Client: The target is a VapC family toxin of a type II toxin-antitoxin system, from Bacteroidota.

Target sequence: MILLDTNILIEIIRKNGEIIRKCDDLGTSNLAISSITRYEFLLGSRDKKSFTDNLRFVGKFQTIPINEEIDMVFSHLCEKYALSHRPSIPDILIAATVLHHAYLLYTLNTRDFRFIPDIQFVI

Starting nanobody, numbered sequentially along the chain: QVQLQESGGGLVQPGGSLRLSCAASGTDVGSYRTGWYRQAPGKERELVASILSDGDTIYAESVEGRFTISRDNVKNTLYLQMNSLKPEDTAMYYCRDLRHNSWGQGTQVTVSS

Here is the predicted structure of the unmutated complex.
């Protein structure tokens, strides 16, 4: 299973051919998004039409919920890296989800995650 | 093939200590996140402690300060030192290799007066 970051969803909507082909090669049934990614993407909608379209779009992906173990990992990572790296809350929730399930992470910003051990990326 | 074998469980009085061991083969305990989980009767399996490849450790709130996860990369073995044991720590304890989603058979820990 491969977890998509928000920037990948944005590039799919923008019809980036390389990103779309990569997702097709990975297999669409292997693609998932976290709850935080789903709503971060939806809350970025600019009007009613785009919100409706975006809602239909994210509905194509399996949404991975936050559970108690993911929350424990998230809390730990936040406490450990708060001052050294000042990470964003969405990024740490994505990282905790990946670490809990041993998923691959597909993101355009691998540098934002590399300080966290054991994250495995789609290349 | 990944094989994980737990040992060190048993019956202990409240306030006692146990050390669990998990001997691994077919995987390297130092190369990816590994952990200890437990399952009490009628409950779901829950994370107790986890150690990442860089040695960073994560604990459930209920065991923090009492349990210590560690590993020996030469012996390819994961450990759980359990101190100040309570009756609510009674469970089957499992080690897990998260990279391969592999589990051991478990070792029973029973804390009873």
């Amino acid at each position: 299973m491969i977890l998509l970051d928000t920037n990948i969803l944005i590039e799919i909507i923008r019809k980036n051919g390389e990103i779309i082909r990569k997702c097709d090669d990975l297999g669409t049934s292997n693609l998932a998004i976290s709850s935080i990614t789903r709503y971060e993407f939806l809350l970025g909608s600019r009007d009613k039409k785009s919100f409706t379209d975006n809602l239909r779009f994210v509905g194509k992906f399996q949404t991975i919920p936050i559970n108690e173990e993911i929350d424990m990992v998230f809390s730990h990572l936040c406490e450990k890296y708060a001052l050294s790296h000042r990470p964003s809350i969405p990024d740490i929730l994505i990282a905790a989800t990946v670490l809990h399930h041993a998923y691959l992470l597909y993101t355009l910003n691998t540098r934002d995650f590399r300080f966290i051990p054991d994250i495995q990326f789609v290349i | 093939q990944v094989q994980l074998q737990e040992s060190g469980g048993g019956l202990v009085q409240p306030g006692g200590s146990l050390r669990l061991s998990c001997a691994a083969s077919g995987t390297d305990v130092g190369s990816y996140r590994t952990g200890w989980y437990r399952q009490a009767p009628g409950k779901e399996r829950e994370l107790v402690a986890s150690i990442l490849s860089d040695g960073d450790t994560i604990y459930a709130e209920s065991v923090e300060g009492r349990f210590t996860i560690s590993r020996d990369n030469v012996k390819n073995t994961l450990y759980l030192q359990m101190n100040s044991l309570k009756p609510e720590d009674t469970a089957m304890y499992y080690c897990r290799d998260l990279r391969h989603n592999s589990w051991g058979q478990g070792t029973q820990v029973t804390v009873s007066s």

Consultant: However plausible they look, all the structures and binding effects here are computed, not measured.

Client: Is the Arg33Tyr + Arg99Lys design predicted to bind worse than the starting sequence?

Consultant: No, better, so it becomes the parent sequence. In CDR1, Arg33 forms a salt bridge with target Glu69 and hydrogen-bonds to the backbone of target Leu99. Tyr33 instead rests against target Val73 and Leu99, keeping the backbone hydrogen bond to target Asp118. Lys99 in CDR3, like the arginine, only grazes the target. A ring may suit this hydrophobic patch better than a charge, though the edits are not separated.

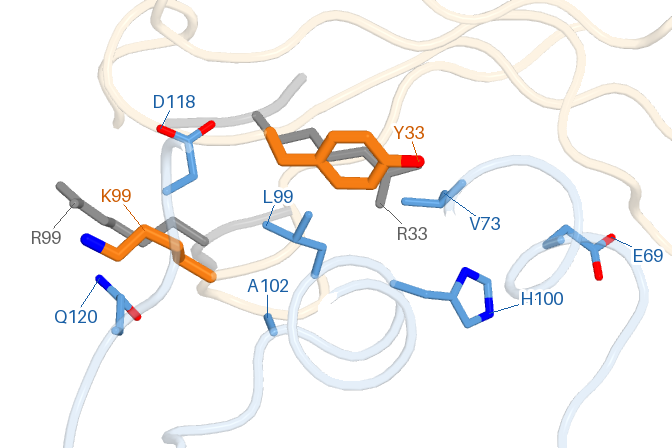
Arg33Tyr + Arg99Lys near target Glu69, Val73, Leu99 and Asp118, with old side chains gray, new ones orange and target residues blue. In every panel, a dashed line is a polar contact in that particular model; the text goes by what most predictions agree on, which may be fewer bonds.

Client: Is the predicted effect of Tyr32Phe + Thr34Met + Leu52Phe + Asn101Asp on affinity positive, negative or null?

Consultant: Positive, and all these edits enter the parent sequence. Phe32 stays against target Asp118 and Gln120, while Phe52 in CDR2 covers target Leu99 and Pro117. Met34 makes no lasting contact. CDR3 engages more: Asp101 reaches target Ala102, Arg96 hydrogen-bonds to the backbone of target His100, and the Lys99 backbone bonds to target Gln120. That may explain the gain, but no single edit can be credited.

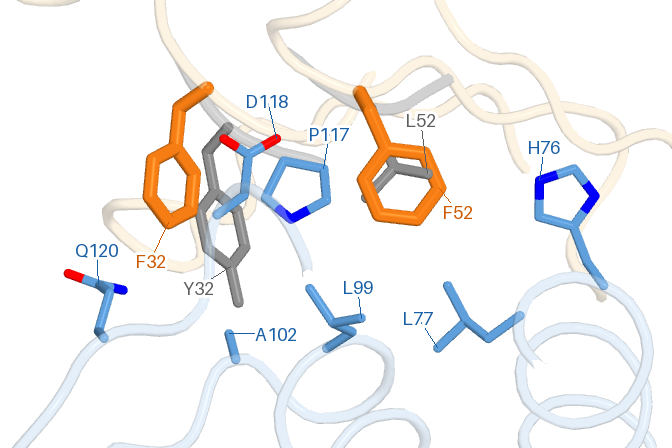
Tyr32Phe and Leu52Phe with target Leu99, Pro117, Asp118 and Gln120.

Client: What is the expected affinity change for Arg96Leu?

Consultant: A large decrease, so Arg96 stays. Leucine is shorter and has no side-chain donor, and the hydrogen bond to the backbone of target His100 disappears. The binder's Lys99 and Asp101 also let go of target Gln120 and Ala102, and Phe32 leaves target Asp118. Arg96 seems to anchor CDR3 and steady its surroundings.

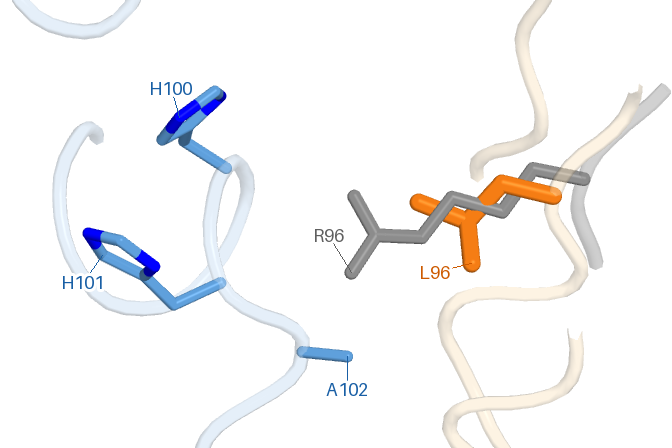
Arg96Leu beside target His100, His101 and Ala102.

Client: Does Phe52Leu + Asp56Asn favour binding or disfavour it?

Consultant: It strongly disfavours it in the prediction, and no reliable bound arrangement emerges. In the parent sequence, Phe52 covers target Leu99 and Pro117, while Asp56, also in CDR2, hydrogen-bonds to target His76 and pairs with target Lys80. Asparagine cannot form that salt bridge. Earlier designs dock with Leu52, which casts some suspicion on the lost charge.

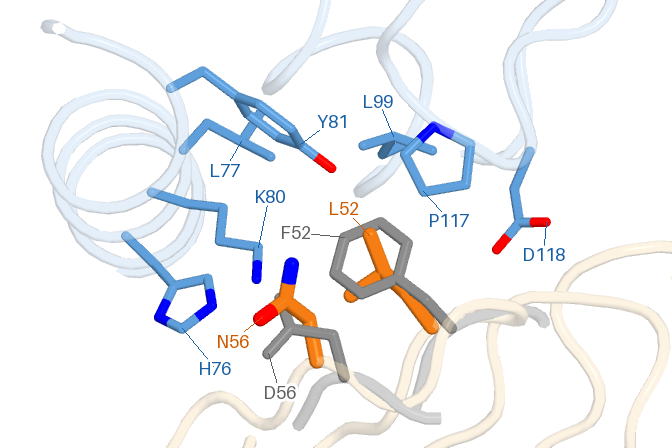
Phe52Leu + Asp56Asn with target His76, Lys80, Leu99 and Pro117.

Client: How would binding shift with Ser31Lys + Phe32His + Ser53Arg + Lys99Arg?

Consultant: It is predicted to weaken greatly. Arg53 gains a salt bridge with target Asp118 in place of the serine's side-chain hydrogen bond, and Arg99 bonds to target Gln120. However, His32 loses the phenylalanine's snug fit against Asp118 and Gln120, and Lys31 remains peripheral. New polar contacts apparently do not make up for the rest of the change.

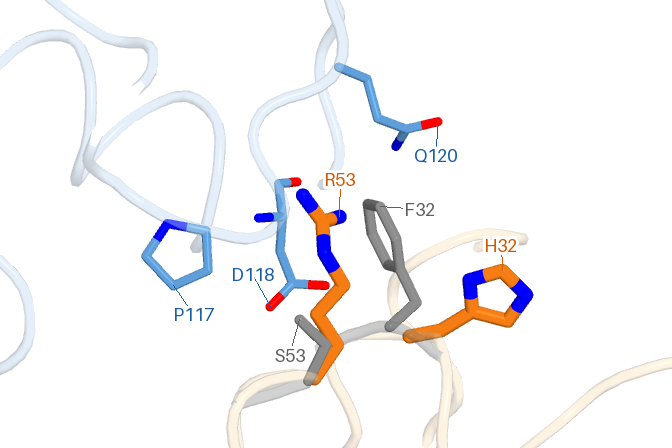
Ser53Arg and Phe32His near target Pro117, Asp118 and Gln120.

Client: Is Asp54Gln + Lys99Gln deleterious to binding?

Consultant: No, it is predicted to be about neutral, and the parent sequence stays. In CDR2, Gln54 gives up the aspartate's salt bridge with target Lys80 and leans on target Pro117. Gln99 keeps the bond to target Gln120, which uses the binder's backbone. Neither charge looks essential, perhaps because Asp56 remains available to Lys80.

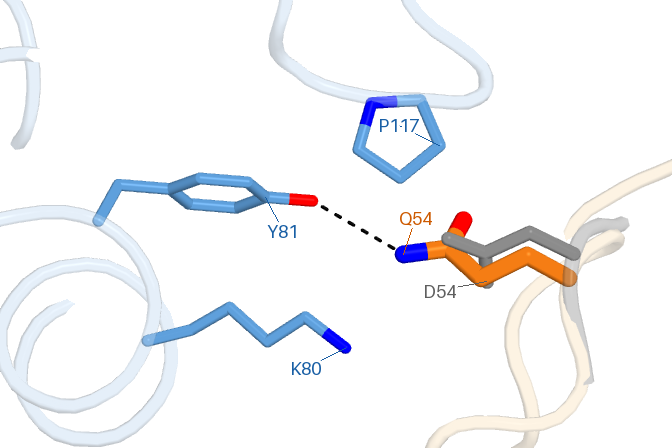
Asp54Gln near target Lys80, Tyr81 and Pro117.

Client: Is Phe32Tyr + Tyr33Met + Asp56Ser + Asp101Asn expected to bind worse than the parent sequence?

Consultant: Yes, worse. Tyr32, Met33 and Asn101 preserve the contacts of the residues they replace. The clearest difference is at Ser56, which hydrogen-bonds to target Lys80 but loses the salt bridge and the bond to target His76. A short, neutral side chain probably serves this site less well, although the other edits may contribute.

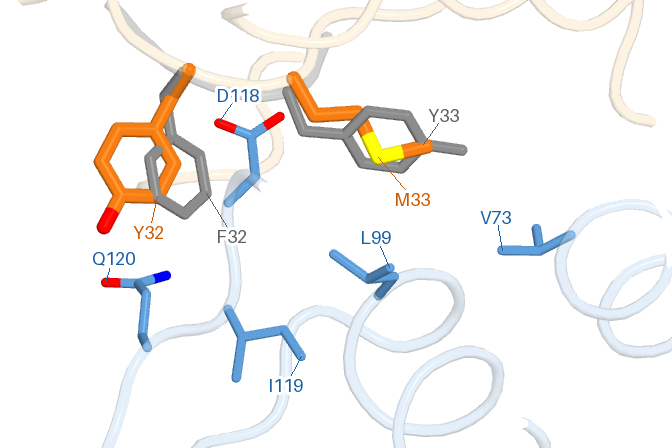
Tyr33Met and Phe32Tyr with target Leu99, Asp118 and Gln120.

Client: Would Phe52Ser + Ser53Asn + Ile58Ser + Tyr59Arg have a positive, negative or null effect?

Consultant: Strongly negative in the prediction, with no trustworthy placement on the target. Small polar serines replace Phe52, which covers target Leu99 and Pro117, and Ile58, which lies on target Val73 and His76. Ser53, a hydrogen-bond partner of target Asp118, also changes, as does the marginal Tyr59. Stripping so much hydrophobic surface from CDR2 is a plausible cause.

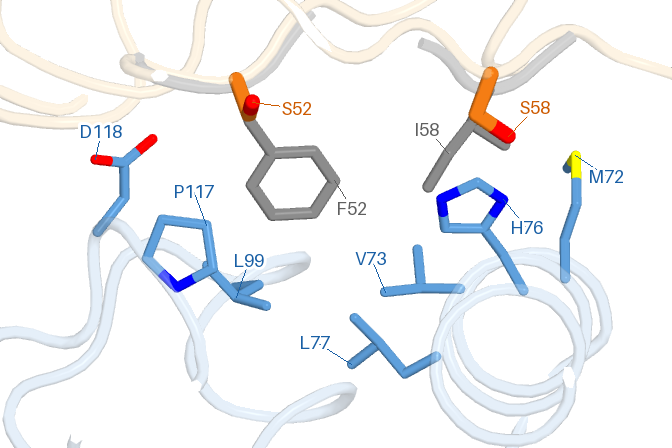
Phe52Ser and Ile58Ser laid onto the parent sequence's pose, near target Val73, His76, Leu99 and Pro117.

Client: What affinity change is expected for Tyr33Met alone?

Consultant: None to speak of, and Tyr33 is retained. Methionine lies against target Leu99 and Asp118 as tyrosine does, and keeps the backbone hydrogen bond to Asp118. The binder's Phe52 shifts from target Leu99 toward His76. Position 33 therefore seems not to need a ring, and the earlier loss with Met33 probably involves its companion edits.

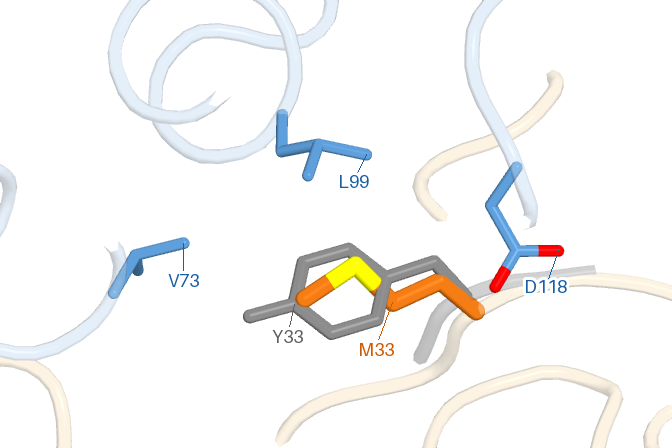
Tyr33Met with target Val73, Leu99 and Asp118.

Client: Do the predictions favour or disfavour Phe32Leu + Ser53Asn + Asp56Leu + Ile58Gln?

Consultant: They disfavour it heavily, and the complex cannot be modelled with confidence. The edits remove the ring beside target Gln120, the hydroxyl that bonds to target Asp118 and the carboxylate facing target His76 and Lys80. They also put a polar amide over target Val73. Any of these could matter.

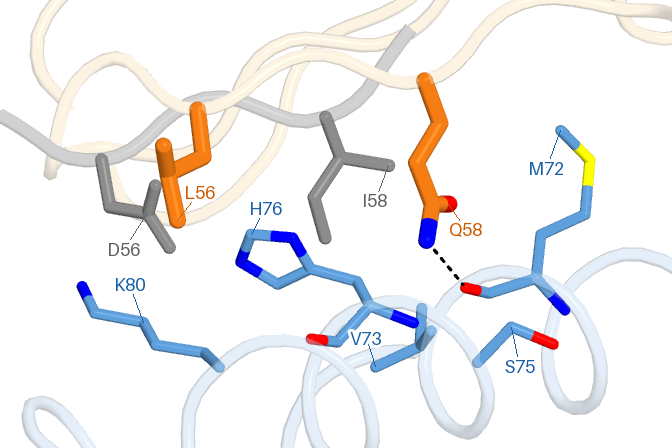
Ile58Gln and Asp56Leu near target Val73, His76 and Lys80.

Client: How would binding shift if the binder took on Tyr33Glu + Phe52Trp + Ile58Leu + Asp101Leu?

Consultant: It would likely weaken a great deal. Glu33 keeps the backbone bond to target Asp118 but leaves target Leu99, and the bulkier Trp52 trades Leu99 and Pro117 for His76 and Asp118. Leu58 and Leu101 hold the old contacts, while Arg96 and Lys99 lose their hydrogen bonds to the target. Uncovering Leu99 and putting an acid near Asp118 are both plausible costs.

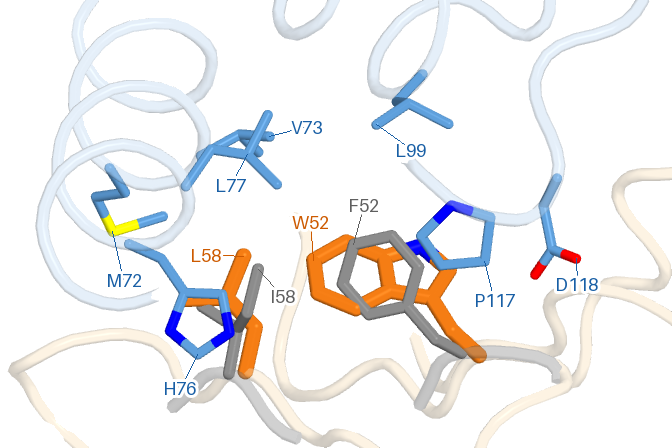
Phe52Trp and Ile58Leu with target Val73, His76, Leu99, Pro117 and Asp118.

Client: Is Phe52Ile + Ile58Lys expected to harm binding?

Consultant: Yes, severely, and no dependable docking is found. Isoleucine offers target Leu99 and Pro117 less surface than the ring does. Lysine brings a charge to where Ile58 meets target Val73 and His76, on the helix that also carries Lys80. That mismatch may be the larger problem, but neither edit is isolated.

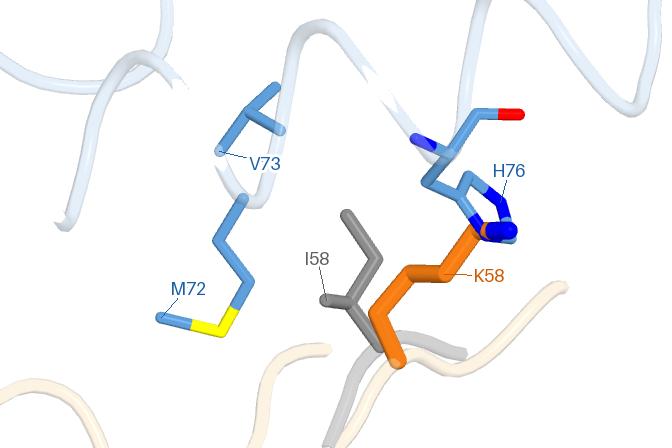
Ile58Lys laid onto the parent sequence's pose, beside target Met72, Val73 and His76.

Client: Is Phe32Ile + Tyr33Phe + Asp56Glu + Ile58Val a worse binder than the parent sequence?

Consultant: Yes, far worse by prediction, conservative though the edits look. Ile32 only brushes target Asp118, and Phe33 keeps its packing but loses the backbone bond to that residue. Glu56 retains the salt bridge with target Lys80 without hydrogen-bonding to His76, and Val58 swaps target Val73 for Met72. Several small misfits may be adding up.

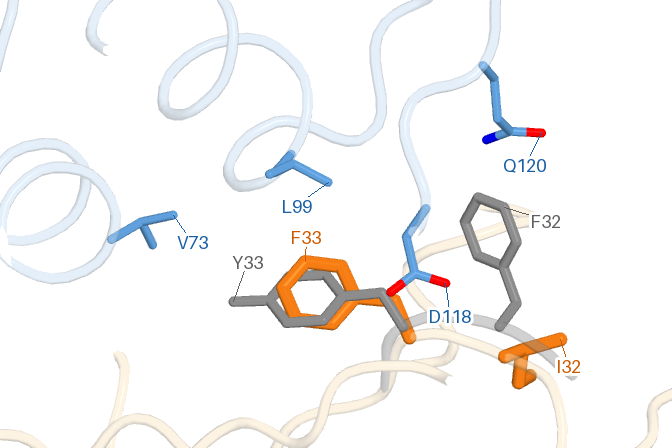
Tyr33Phe and Phe32Ile near target Leu99, Asp118 and Gln120.

Client: Is the effect of Ser31Thr + Phe32Leu positive, negative or null?

Consultant: Negative, as modelled. Thr31 is as peripheral as the serine, but Leu32 makes no lasting contact where phenylalanine lies against target Asp118 and Gln120. Neighbouring Tyr33 loses its backbone bond to Asp118 too. I infer that a broad ring at position 32 helps seat CDR1, and that hydrophobicity alone is not enough.

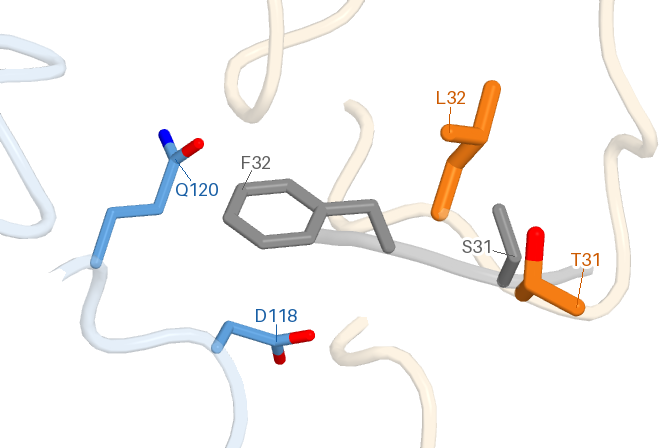
Ser31Thr + Phe32Leu beside target Asp118 and Gln120.

Client: What is the expected affinity change for Leu98Tyr?

Consultant: An increase, and this design becomes the parent sequence. Leu98 in CDR3 only skims the target, whereas tyrosine settles against target Leu99, His100 and Ala102. The framework's Tyr37 also comes to rest on His100. The larger, flat side chain probably fills space at the end of this target helix that leucine leaves open.

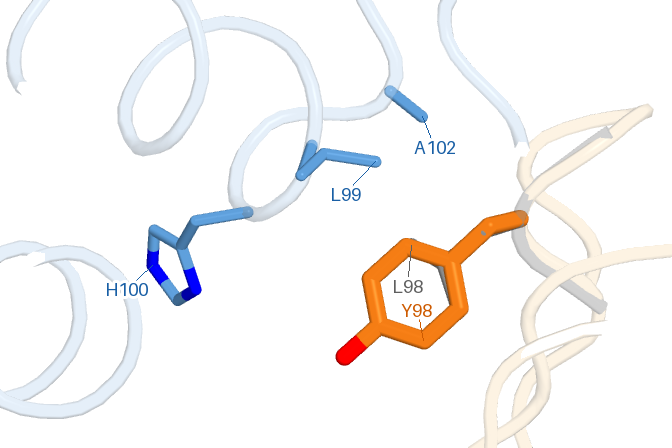
Leu98Tyr with target Leu99, His100 and Ala102.

Client: Does Tyr33Asn + Asp56Ile favour binding or disfavour it?

Consultant: The prediction is strongly against it and gives no credible binding mode. Asparagine is small and polar where tyrosine covers target Leu99. Isoleucine can supply neither the hydrogen bond to target His76 nor the salt bridge with Lys80. Each edit seems to give its site the opposite of the chemistry it prefers.

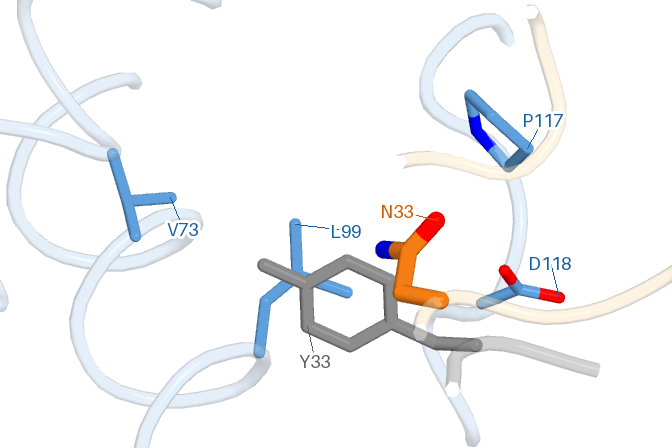
Tyr33Asn near target Val73, Leu99, Pro117 and Asp118.

Client: How would binding respond to Asp54Tyr + Asp56Glu?

Consultant: It would likely weaken. Tyr54 exchanges the salt bridge with target Lys80 for packing against Lys80 and Pro117 and a hydrogen bond to His76. Glu56 preserves the aspartate's interactions. Meanwhile, the binder's Phe52 moves off target Leu99 and Pro117 toward His76 and Leu77. The added bulk may displace it, since the glutamine design tolerates losing the charge at position 54.

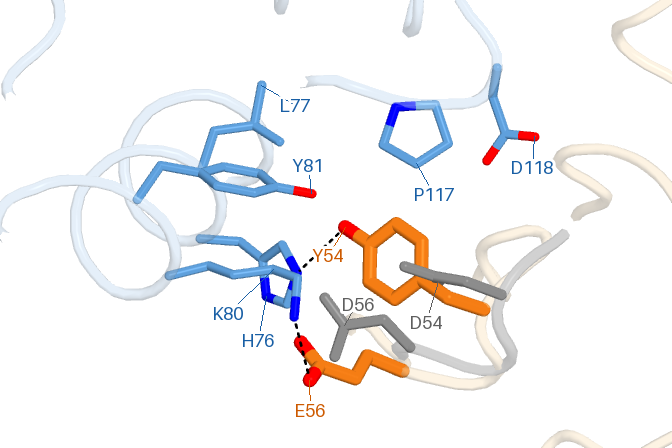
Asp54Tyr + Asp56Glu with target His76, Leu77, Lys80 and Pro117.

Client: Is Phe32Arg deleterious to binding?

Consultant: Yes, it is predicted to be. Arginine might seem a natural partner for target Asp118, yet it hardly reaches that residue and forms no salt bridge. The ring's contact with target Gln120 goes, as do Tyr33's backbone bond to Asp118 and Tyr37's contact with target His100. This lone edit supports the idea that the ring holds CDR1 in place.

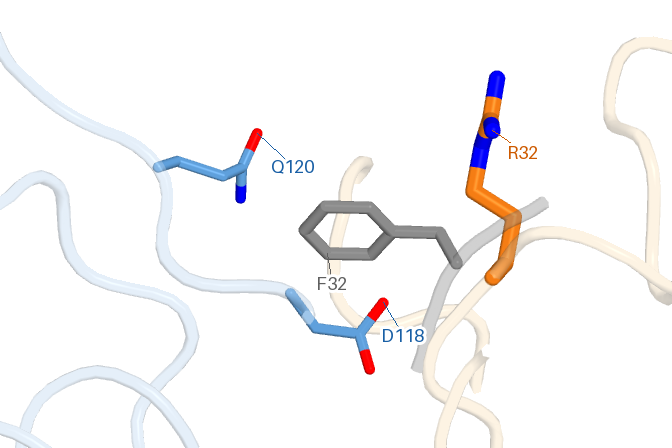
Phe32Arg beside target Asp118 and Gln120.

Client: Is Phe32Tyr + Tyr33Ile predicted to bind worse than the parent sequence?

Consultant: Yes, far worse. Tyr32 keeps the ring's contacts, reaches target Ala102 and hydrogen-bonds to the backbone of target Leu99. Ile33 still touches Leu99 and Asp118 but loses the backbone bond to Asp118. The binder's Tyr98 withdraws from target Leu99 and Ala102, and Tyr37 turns from target His100 to Glu69. Branched isoleucine may strain the loop, or Tyr32 may crowd Tyr98.

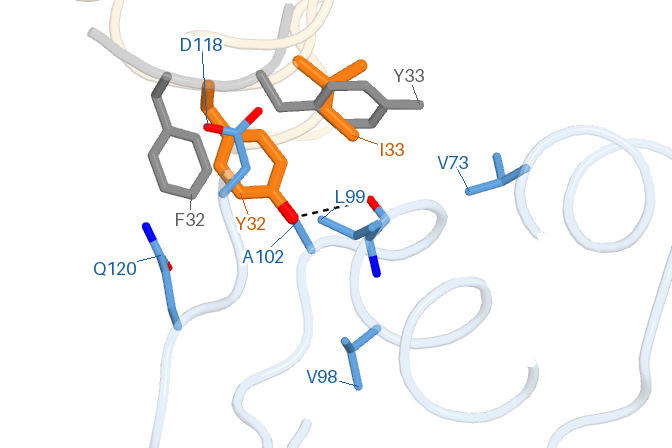
Phe32Tyr + Tyr33Ile with target Leu99, Ala102, Asp118 and Gln120.

Client: Which design is best overall?

Consultant: The one carrying Tyr32Phe + Arg33Tyr + Thr34Met + Leu52Phe + Leu98Tyr + Arg99Lys + Asn101Asp. It is predicted to bind far better than the starting nanobody, with a confidently modelled interface.

Final sequence: QVQLQESGGGLVQPGGSLRLSCAASGTDVGSFYMGWYRQAPGKERELVASIFSDGDTIYAESVEGRFTISRDNVKNTLYLQMNSLKPEDTAMYYCRDYKHDSWGQGTQVTVSS

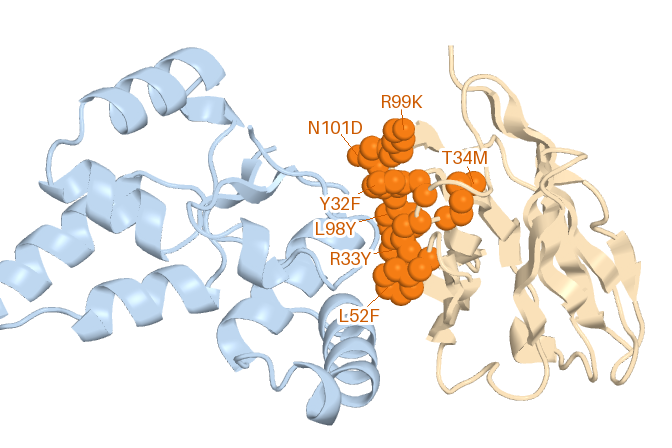
The whole final complex, with the target pale blue, the binder pale orange and side chains that differ from the start as orange spheres.

Client: What does this target want from a binder?

Consultant: The predictions favour hydrophobic cover around target Leu99, ringed by well-placed polar contacts. On the binder, that means phenylalanine at 52, tyrosine at 98, and tyrosine or methionine at 33, with its backbone bonded to target Asp118. Position 32 does best with a broad ring against target Asp118 and Gln120. Arg96 anchors CDR3 to the backbone of target His100, while framework Tyr37 meets His100 and Leu47 meets Glu69 and Met72.

In CDR2, they favour Ser53 for target Asp118, Asp56 for His76 and Lys80, and Ile58 for Val73 and His76, though these preferences rest on combined edits. Binder positions 54 and 99 appear more forgiving, as they accept glutamine together.

They argue against removing Arg96, putting an aliphatic or charged residue at 32, neutralising Asp56, or placing small polar or charged side chains at 33, 52 and 58. Here, a new salt bridge or hydrogen bond seldom pays in the predictions if existing packing is lost with it.